A minibinder against a Nocardia DUF3558 domain-containing protein

The binder covers a surface made largely of strands on a DUF3558 domain-containing protein from Nocardia, where exposed hydrophobic side chains lie among polar and charged ones. Every structure here is a prediction, and each verdict on binding is computed from the modelled interface rather than measured.

The target sequence is: MACAVALASGCGADDADDGPTGSALFDPCTDIKNGTFRKAGFDPATKTHPAPDTFPQRCAVDRTGGGGLVLEHVMNIGPNSAYERALGYARSDVNGHPTTTTINGREAFTTPQSLAVLDKTIPMGCDAYLRTKLGTLRIGMATDAATCKGVLEAATVLEPSLGRDR

The 64-residue starting binder is: MKREFLSREDIIELSKFVLKKMGRPEEAENKKDYNEEGLKALVKEAEEEGDFELLEEIKEFISR

Structure prediction before any mutation:
Amino acid sequence: MACAVALASGCGADDADDGPTGSALFDPCTDIKNGTFRKAGFDPATKTHPAPDTFPQRCAVDRTGGGGLVLEHVMNIGPNSAYERALGYARSDVNGHPTTTTINGREAFTTPQSLAVLDKTIPMGCDAYLRTKLGTLRIGMATDAATCKGVLEAATVLEPSLGRDR
Amino acid sequence: MKREFLSREDIIELSKFVLKKMGRPEEAENKKDYNEEGLKALVKEAEEEGDFELLEEIKEFISR
Repeated sequence: MACAVALASGCGADDADDGPTGSALFDPCTDIKNGTFRKAGFDPATKTHPAPDTFPQRCAVDRTGGGGLVLEHVMNIGPNSAYERALGYARSDVNGHPTTTTINGREAFTTPQSLAVLDKTIPMGCDAYLRTKLGTLRIGMATDAATCKGVLEAATVLEPSLGRDR
Repeated sequence: MKREFLSREDIIELSKFVLKKMGRPEEAENKKDYNEEGLKALVKEAEEEGDFELLEEIKEFISR
């Protein structure tokens, strides 16, 4: 048979479920099941992978009824924690109000987003950042309310897709 | 009642409005990923250009 590749390499397409230490890498577009997206309120038929050569761990997905969401797993840079860097940035933001919490026992924080125009500021959404072993998962979500409740609910549904090894 | 937050629909509507005012109507029609980051960037562009008429229109939108 032509699959004589000494089994050592297998047939190359053998990154099925046991992806190569893939527990360290996380691609939100492929590693979150479609049913999980739907449960979180997103339409997986709209998934796109913007700029995959630059952002291999980013996914854009629309809500049911239109609109967008960005998920991105940001890797640490050497010893520098991507999670701690995001938290520090949120704390230095004039309009930021990071709130640390846990999501299914995972360390996380949320930070509201606002639009500032001249002397007016108005809320417009919230980000959640979940700590992972090699970085942080960012979930950027517009909300229908002036709180982070929506992104917390979405993150609770999405977090199990990271698994215990991330 | 006064607007307490920008809804998902508000972000889309405002983003398209700003793009059209900037002379970028094709981008307004083709953009699929309207989100908070994109809207912030558009407002920052208007600020950097000193387009105070547009900034006042945006302020009026968010104050309705």

The binder's N-terminal loop runs alongside target Ile122, Pro123 and Met124, while its third and fourth helices cover target Leu115, Val117 and Leu118. Each mutant is made from the running best and compared with it. Mutated residues always belong to the binder, and the residues they touch belong to the target.

The first mutant changes Glu4 to Pro, Leu6 to Phe and Arg8 to Tyr. Glu4 only grazes the target and Arg8 rests on Gly67, while Leu6 packs against Leu115, Ile122 and Met124 and forms a backbone hydrogen bond with Pro123. The result is a predicted loss, with no reliable placement of the binder. A phenyl ring may fit poorly in the leucine's space, although the mutations cannot be judged separately.

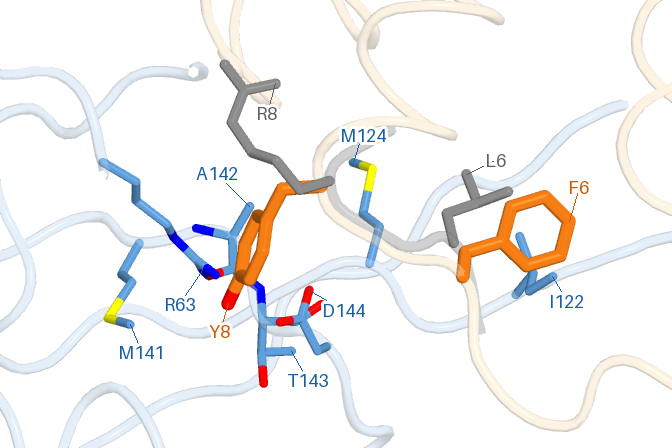
Arg8 to Tyr and Leu6 to Phe are overlaid on the earlier pose near target Ile122, Met124 and Ala142, with old side chains gray, new ones orange and target residues blue. Dashes in these pictures mark polar contacts in a single prediction; the text follows the consensus of the predictions, so the two can differ.

Another mutant combines Leu6 to Pro and Arg8 to Glu with Ile58 to Ala, at a fourth-helix position touching Val117. It is expected to be a much weaker binder, and its pose is uncertain. Proline has no backbone NH and could disturb the pairing with Pro123, while alanine offers Val117 little to pack against.

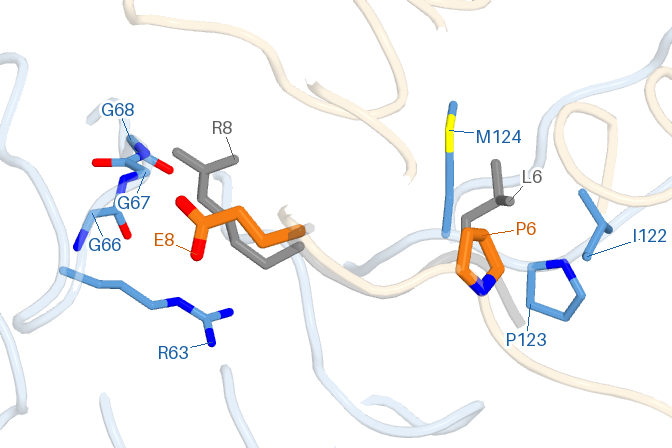
Leu6 to Pro and Arg8 to Glu are overlaid on the earlier pose near target Gly67 and Ile122 through Met124.

Arg8 to Leu is tried with Ile11 to Ala and Ile62 to Met. Ile11 lies against Met124, and Ile62 against Val117, Lys120 and Ile122. This mutant is predicted to bind far worse and has no dependable pose. Shortening one isoleucine and making the other more flexible may loosen the packing at both sites.

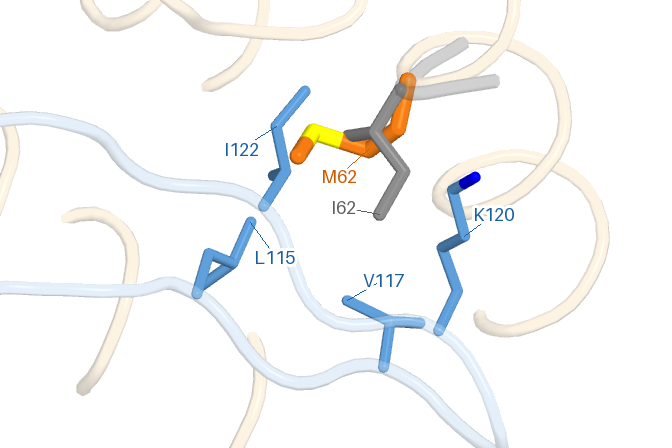
Ile62 to Met is overlaid on the earlier pose beside target Leu115, Val117, Lys120 and Ile122.

The next mutations are Arg3 to Gly, Glu9 to Asn and Lys40 to Tyr. Arg3 leans on Ile122, Glu9 has no steady partner, and Lys40, in the third helix, hydrogen bonds to Gln113 while packing on Met124. A large predicted loss follows, and the binder cannot be placed with confidence. Lysine offers a greasy stem and a polar tip, a pairing that rigid tyrosine may not reproduce in this space.

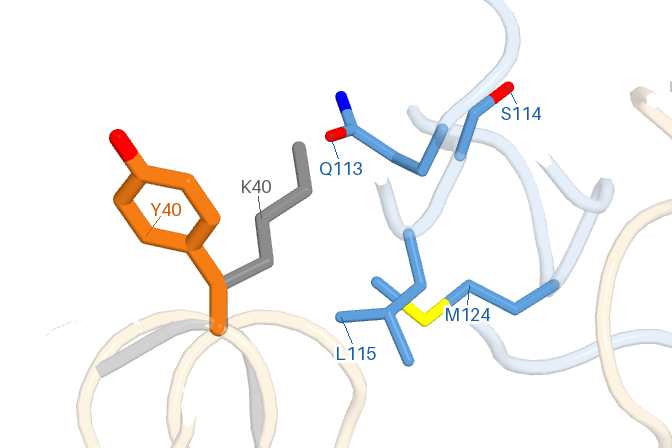
Lys40 to Tyr is overlaid on the earlier pose near target Gln113, Leu115 and Met124.

Glu9 to Leu comes with two third-helix mutations, Glu37 to Asn and Leu39 to Phe. Glu37 forms a salt bridge with Arg138 but also sits near the like charge of Asp127, and Leu39 touches Leu115. The combination is computed to be strongly unfavorable, leaving the pose unresolved. Losing the salt bridge or crowding Leu115 could each contribute.

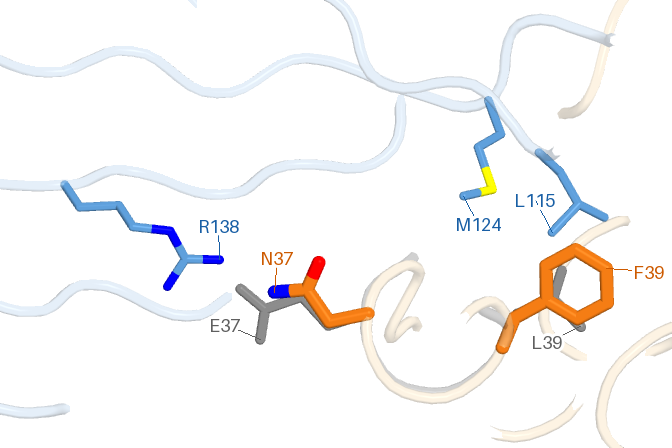
Leu39 to Phe and Glu37 to Asn are overlaid on the earlier pose with target Leu115, Met124 and Arg138.

Lys40 to Leu alters the partner of Gln113, and Leu55 to Gln alters a residue covering Val117 and Leu118. The pair makes a far poorer predicted binder, without a trustworthy pose. Leucine cannot donate the lysine's hydrogen bond, and glutamine brings an amide to a hydrophobic patch, so both plausibly mismatch their surroundings.

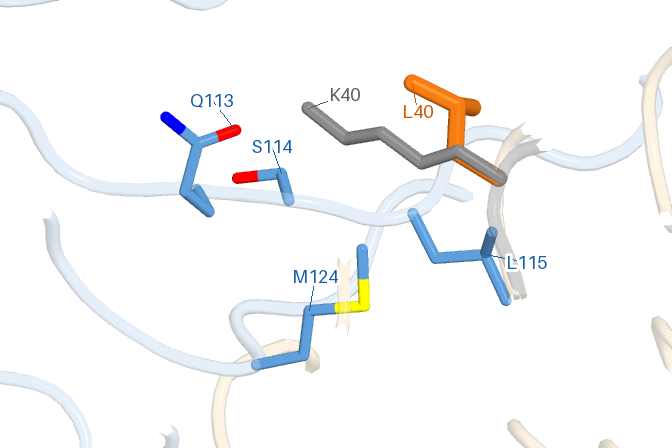
Lys40 to Leu is overlaid on the earlier pose near target Gln113, Leu115 and Met124.

Leu6 to Pro and Glu9 to Leu return, now with Ile58 to Val trimming the side chain against Val117. This mutant is expected to be a much weaker binder and finds no settled position. Proline beside target Pro123 is again a reasonable suspect, though it is never tested alone.

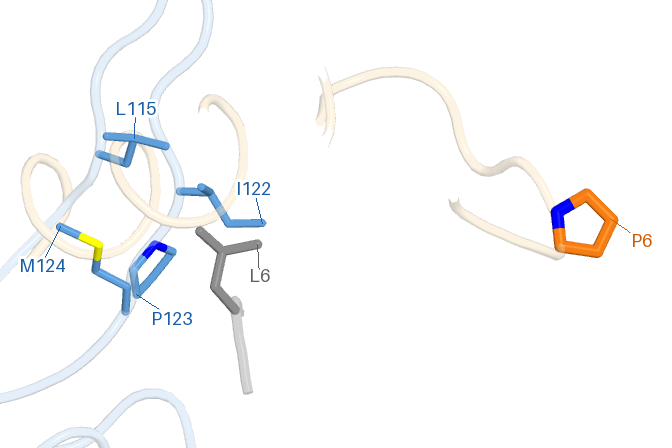
Leu6 to Pro is overlaid on the earlier pose beside target Leu115, Ile122, Pro123 and Met124.

A further mutant carries Arg3 to Lys and Leu6 to Gly, both at positions touching Ile122, and Ile12 to Ala, which lacks a steady contact. The predicted loss is large, and no convincing complex emerges. Glycine keeps its backbone NH but has no side chain, which suggests that the leucine's packing matters as well as its backbone.

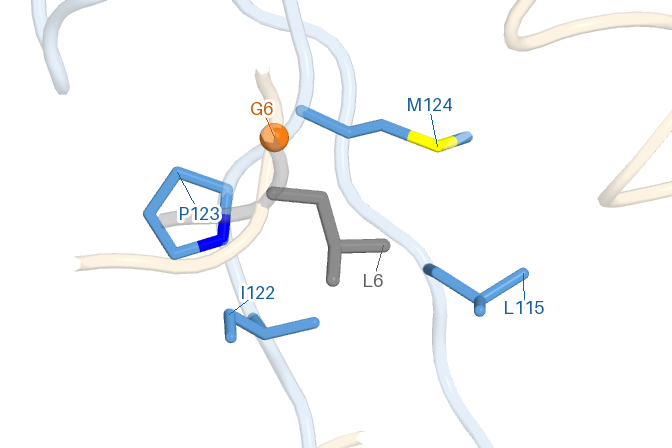
Leu6 to Gly is overlaid on the earlier pose beside target Leu115, Ile122, Pro123 and Met124.

Glu4 to Gly, Lys32 to Tyr and Glu56 to Asn follow. Glu4 brushes Ile122, Pro123 and Ala146, Lys32 has no regular partner, and Glu56 packs on Leu118. Predicted binding is essentially unchanged, so the starting design remains the running best. Gly4 and Asn56 only skim the target, and Tyr32 stays clear. Binder Asp33 gains a salt bridge to target Arg58 and binder Phe52 reaches Leu118, perhaps offsetting lost packing against Ile122 and Lys120.

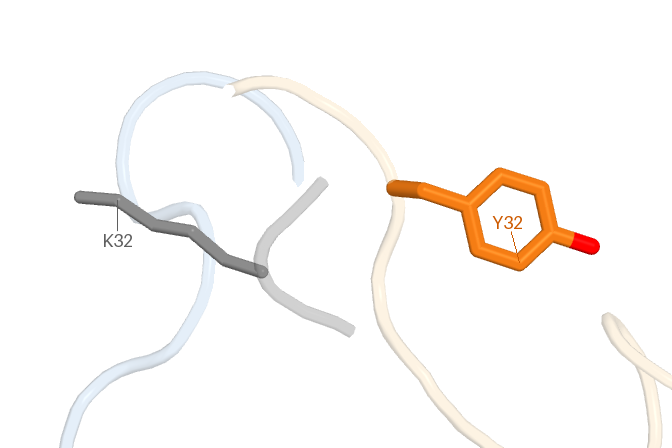
Lys32 to Tyr is shown with the old binder overlaid on the new pose and no target residue near enough to draw.

Ile11 to Gln changes the first-helix residue lying on Met124, and Tyr34 to Met changes a loop residue with no steady contact. Together they give a predicted gain, and this mutant becomes the running best. Gln11 keeps the packing and adds a hydrogen bond to the backbone of Met124, while Met34 still has no steady partner. Elsewhere, binder Asn35 reaches Val70 and Glu37 nears the like charge of Glu72. The new hydrogen bond is the likeliest explanation, since an amide can satisfy a backbone group that isoleucine cannot, but it is not isolated.

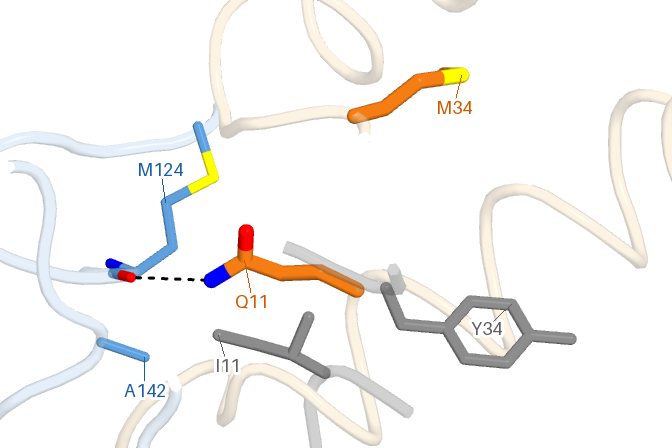
Ile11 to Gln and Tyr34 to Met are shown with target Met124 and Ala142.

On this background come Arg8 to Tyr, Phe17 to Met and Glu36 to Pro. Arg8 now just grazes Asp62, Gly68 and Ala142, and Phe17 has no steady contact. Glu36 packs on Gln113 and Met124 and pairs with Arg138, close to the like-charged Asp127. The mutant is predicted to bind better, and all three mutations are carried forward. Tyr8 lies on Gly67 and Gly68, whose lack of side chains may let a flat ring approach closely. Pro36 keeps the Met124 contact, sheds the charge and may steady the start of its helix. Met17 stays off the target, but binder Met34 now reaches Met141 and Ala142, while the approaches to Val70 and Glu72 disappear. Tyr8 also appears in the first mutant, so that predicted loss may stem from its companions or the earlier background.

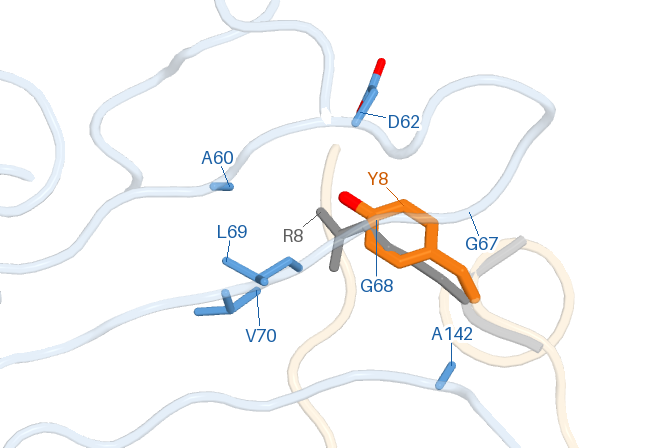
Arg8 to Tyr is shown near target Asp62, Gly67, Gly68 and Val70.

Asn30 to Glu affects a second-helix residue with no steady contact, and Ser63 to Asn one that lightly touches Lys120. This is a poorer predicted binder. Both positions relate to the target much as before, and binder Phe5 even gains packing on Asp144, so the contacts do not explain the result.

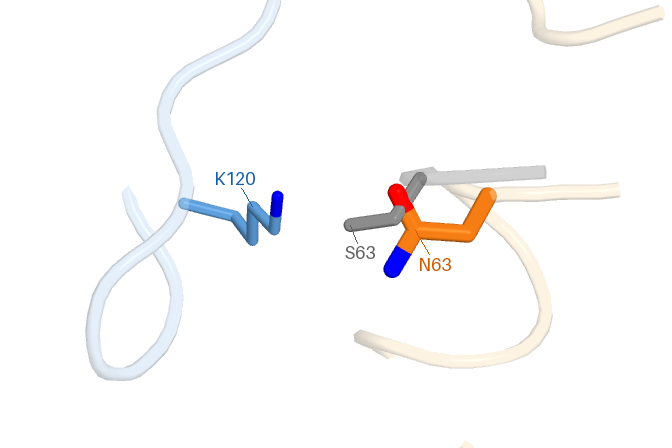
Ser63 to Asn is shown beside target Lys120.

Leu6 to His, Leu14 to Arg and Ile58 to Phe come next. Leu6 still sits among Leu115, Ile122 and Met124, Leu14 grazes Leu115, and Ile58 meets Val117. The set is computed to be highly unfavorable, with no reliable pose. A polar ring, a charge and added bulk may all be hard to accommodate around this hydrophobic patch.

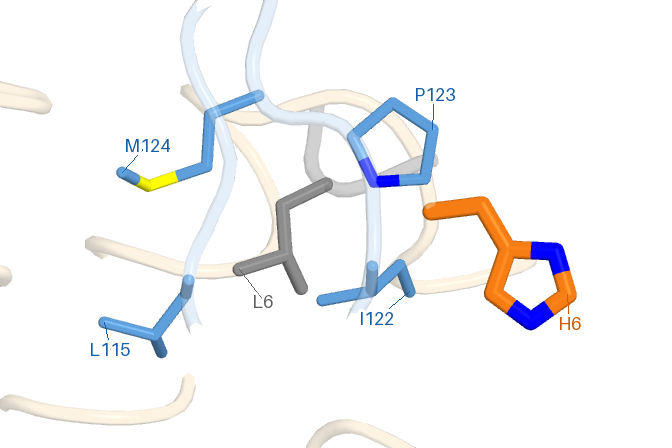
Leu6 to His is overlaid on the earlier pose beside target Leu115, Ile122, Pro123 and Met124.

Another mutant changes Gln11 to Leu, Met34 to Tyr and Ile62 to Leu. Gln11 bonds to the Met124 backbone, Met34 covers Gly140, Met141 and Ala142, and Ile62 touches Val117, Lys120 and Ile122. It is predicted to bind far worse. Leu11 packs on Met124 and Ala142 without the hydrogen bond, Tyr34 moves to Met124, and Leu62 keeps Ile122 but trades its other partners for Leu115. Binder Arg3 loses Ile122, Leu6 loses Leu115, and Glu9 loses a hydrogen bond to the Gly67 backbone. New contacts with Leu118 and Lys120 apparently do not compensate for this rearrangement.

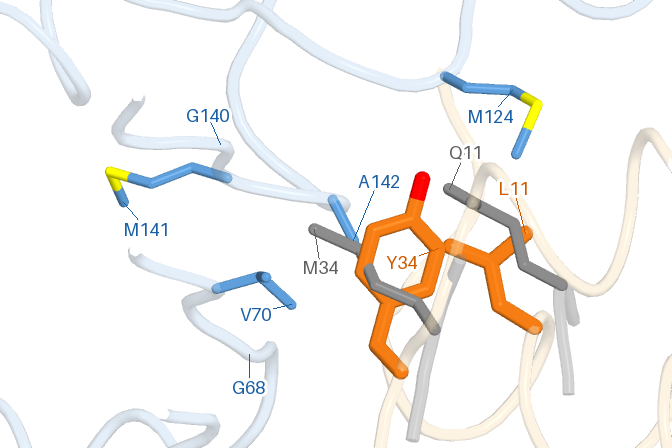
Met34 to Tyr and Gln11 to Leu are shown with target Met124 and Gly140 through Ala142.

Lys31 to Ile, Asp33 to Glu and Arg64 to Gln are all loop mutations, and of the old residues only Asp33 steadily touches the target, at Pro50 and Ala60. The mutant is expected to be a stronger binder and takes over as the running best. Glu33 keeps both contacts and extends to Val70, probably thanks to its extra methylene. Ile31 and Gln64 remain off the interface, though the removal of their positive charges could also contribute.

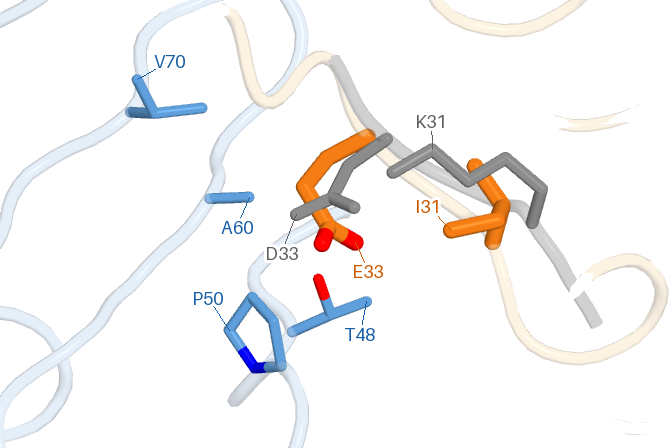
Asp33 to Glu and Lys31 to Ile are shown with target Thr48, Pro50, Ala60 and Val70.

Tyr8 to Phe removes the hydroxyl from the ring on Gly67 and Gly68, and Lys40 to Leu replaces the residue touching Gln113 and Met124. The outcome is a large predicted loss. Phe8 shifts to Gly68 and Val70, and Leu40 packs on Leu115 and Met124 without bonding to Gln113. Binder Leu6 loses Leu115, and Glu33 loses Ala60 and Val70. Every mutant that replaces Lys40 is predicted to bind far worse, which points to the lysine without clearing Phe8.

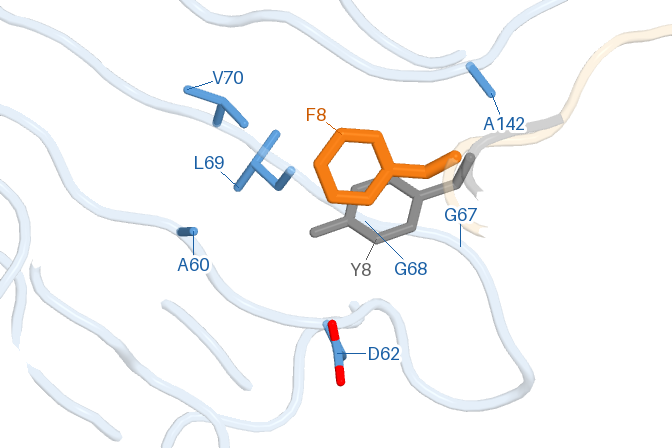
Tyr8 to Phe is shown near target Gly67, Gly68 and Val70.

The overall best design carries Arg8 to Tyr, Ile11 to Gln, Phe17 to Met, Lys31 to Ile, Asp33 to Glu, Tyr34 to Met, Glu36 to Pro and Arg64 to Gln. It is predicted to bind far better than the start, and its interface is modelled with confidence.

Its sequence is: MKREFLSYEDQIELSKMVLKKMGRPEEAENIKEMNPEGLKALVKEAEEEGDFELLEEIKEFISQ

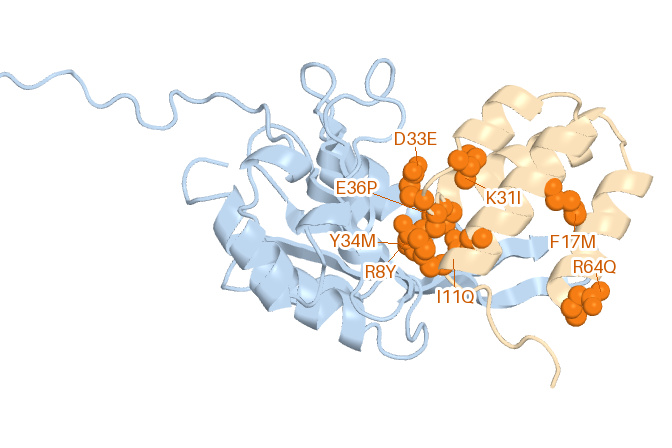
The whole final complex has the target in pale blue, the binder in pale orange and side chains that differ from the start as orange spheres.

Because the mutations come in groups, preferences at single positions remain inferences. The predictions favor aliphatic cover for target Leu115, Val117, Leu118 and Ile122, supplied by binder Leu6, Leu39, Val43, Leu55, Ile58 and Ile62, with the Leu6 backbone bonded to target Pro123. Around target Met124, they favor side chains that both pack and hydrogen bond, namely Gln11 to its backbone and Lys40 to Gln113, with Pro36 alongside. At the rim, they favor Tyr8 over target Gly67 and Gly68, Glu33 reaching Val70, and flexible Met34 against Gly140 through Ala142, while binder Lys59 keeps a salt bridge with Asp119. They argue against replacing Leu6, resizing or reshaping the aliphatic residues around it, and exchanging the polar tips of Gln11 and Lys40 for purely hydrophobic side chains.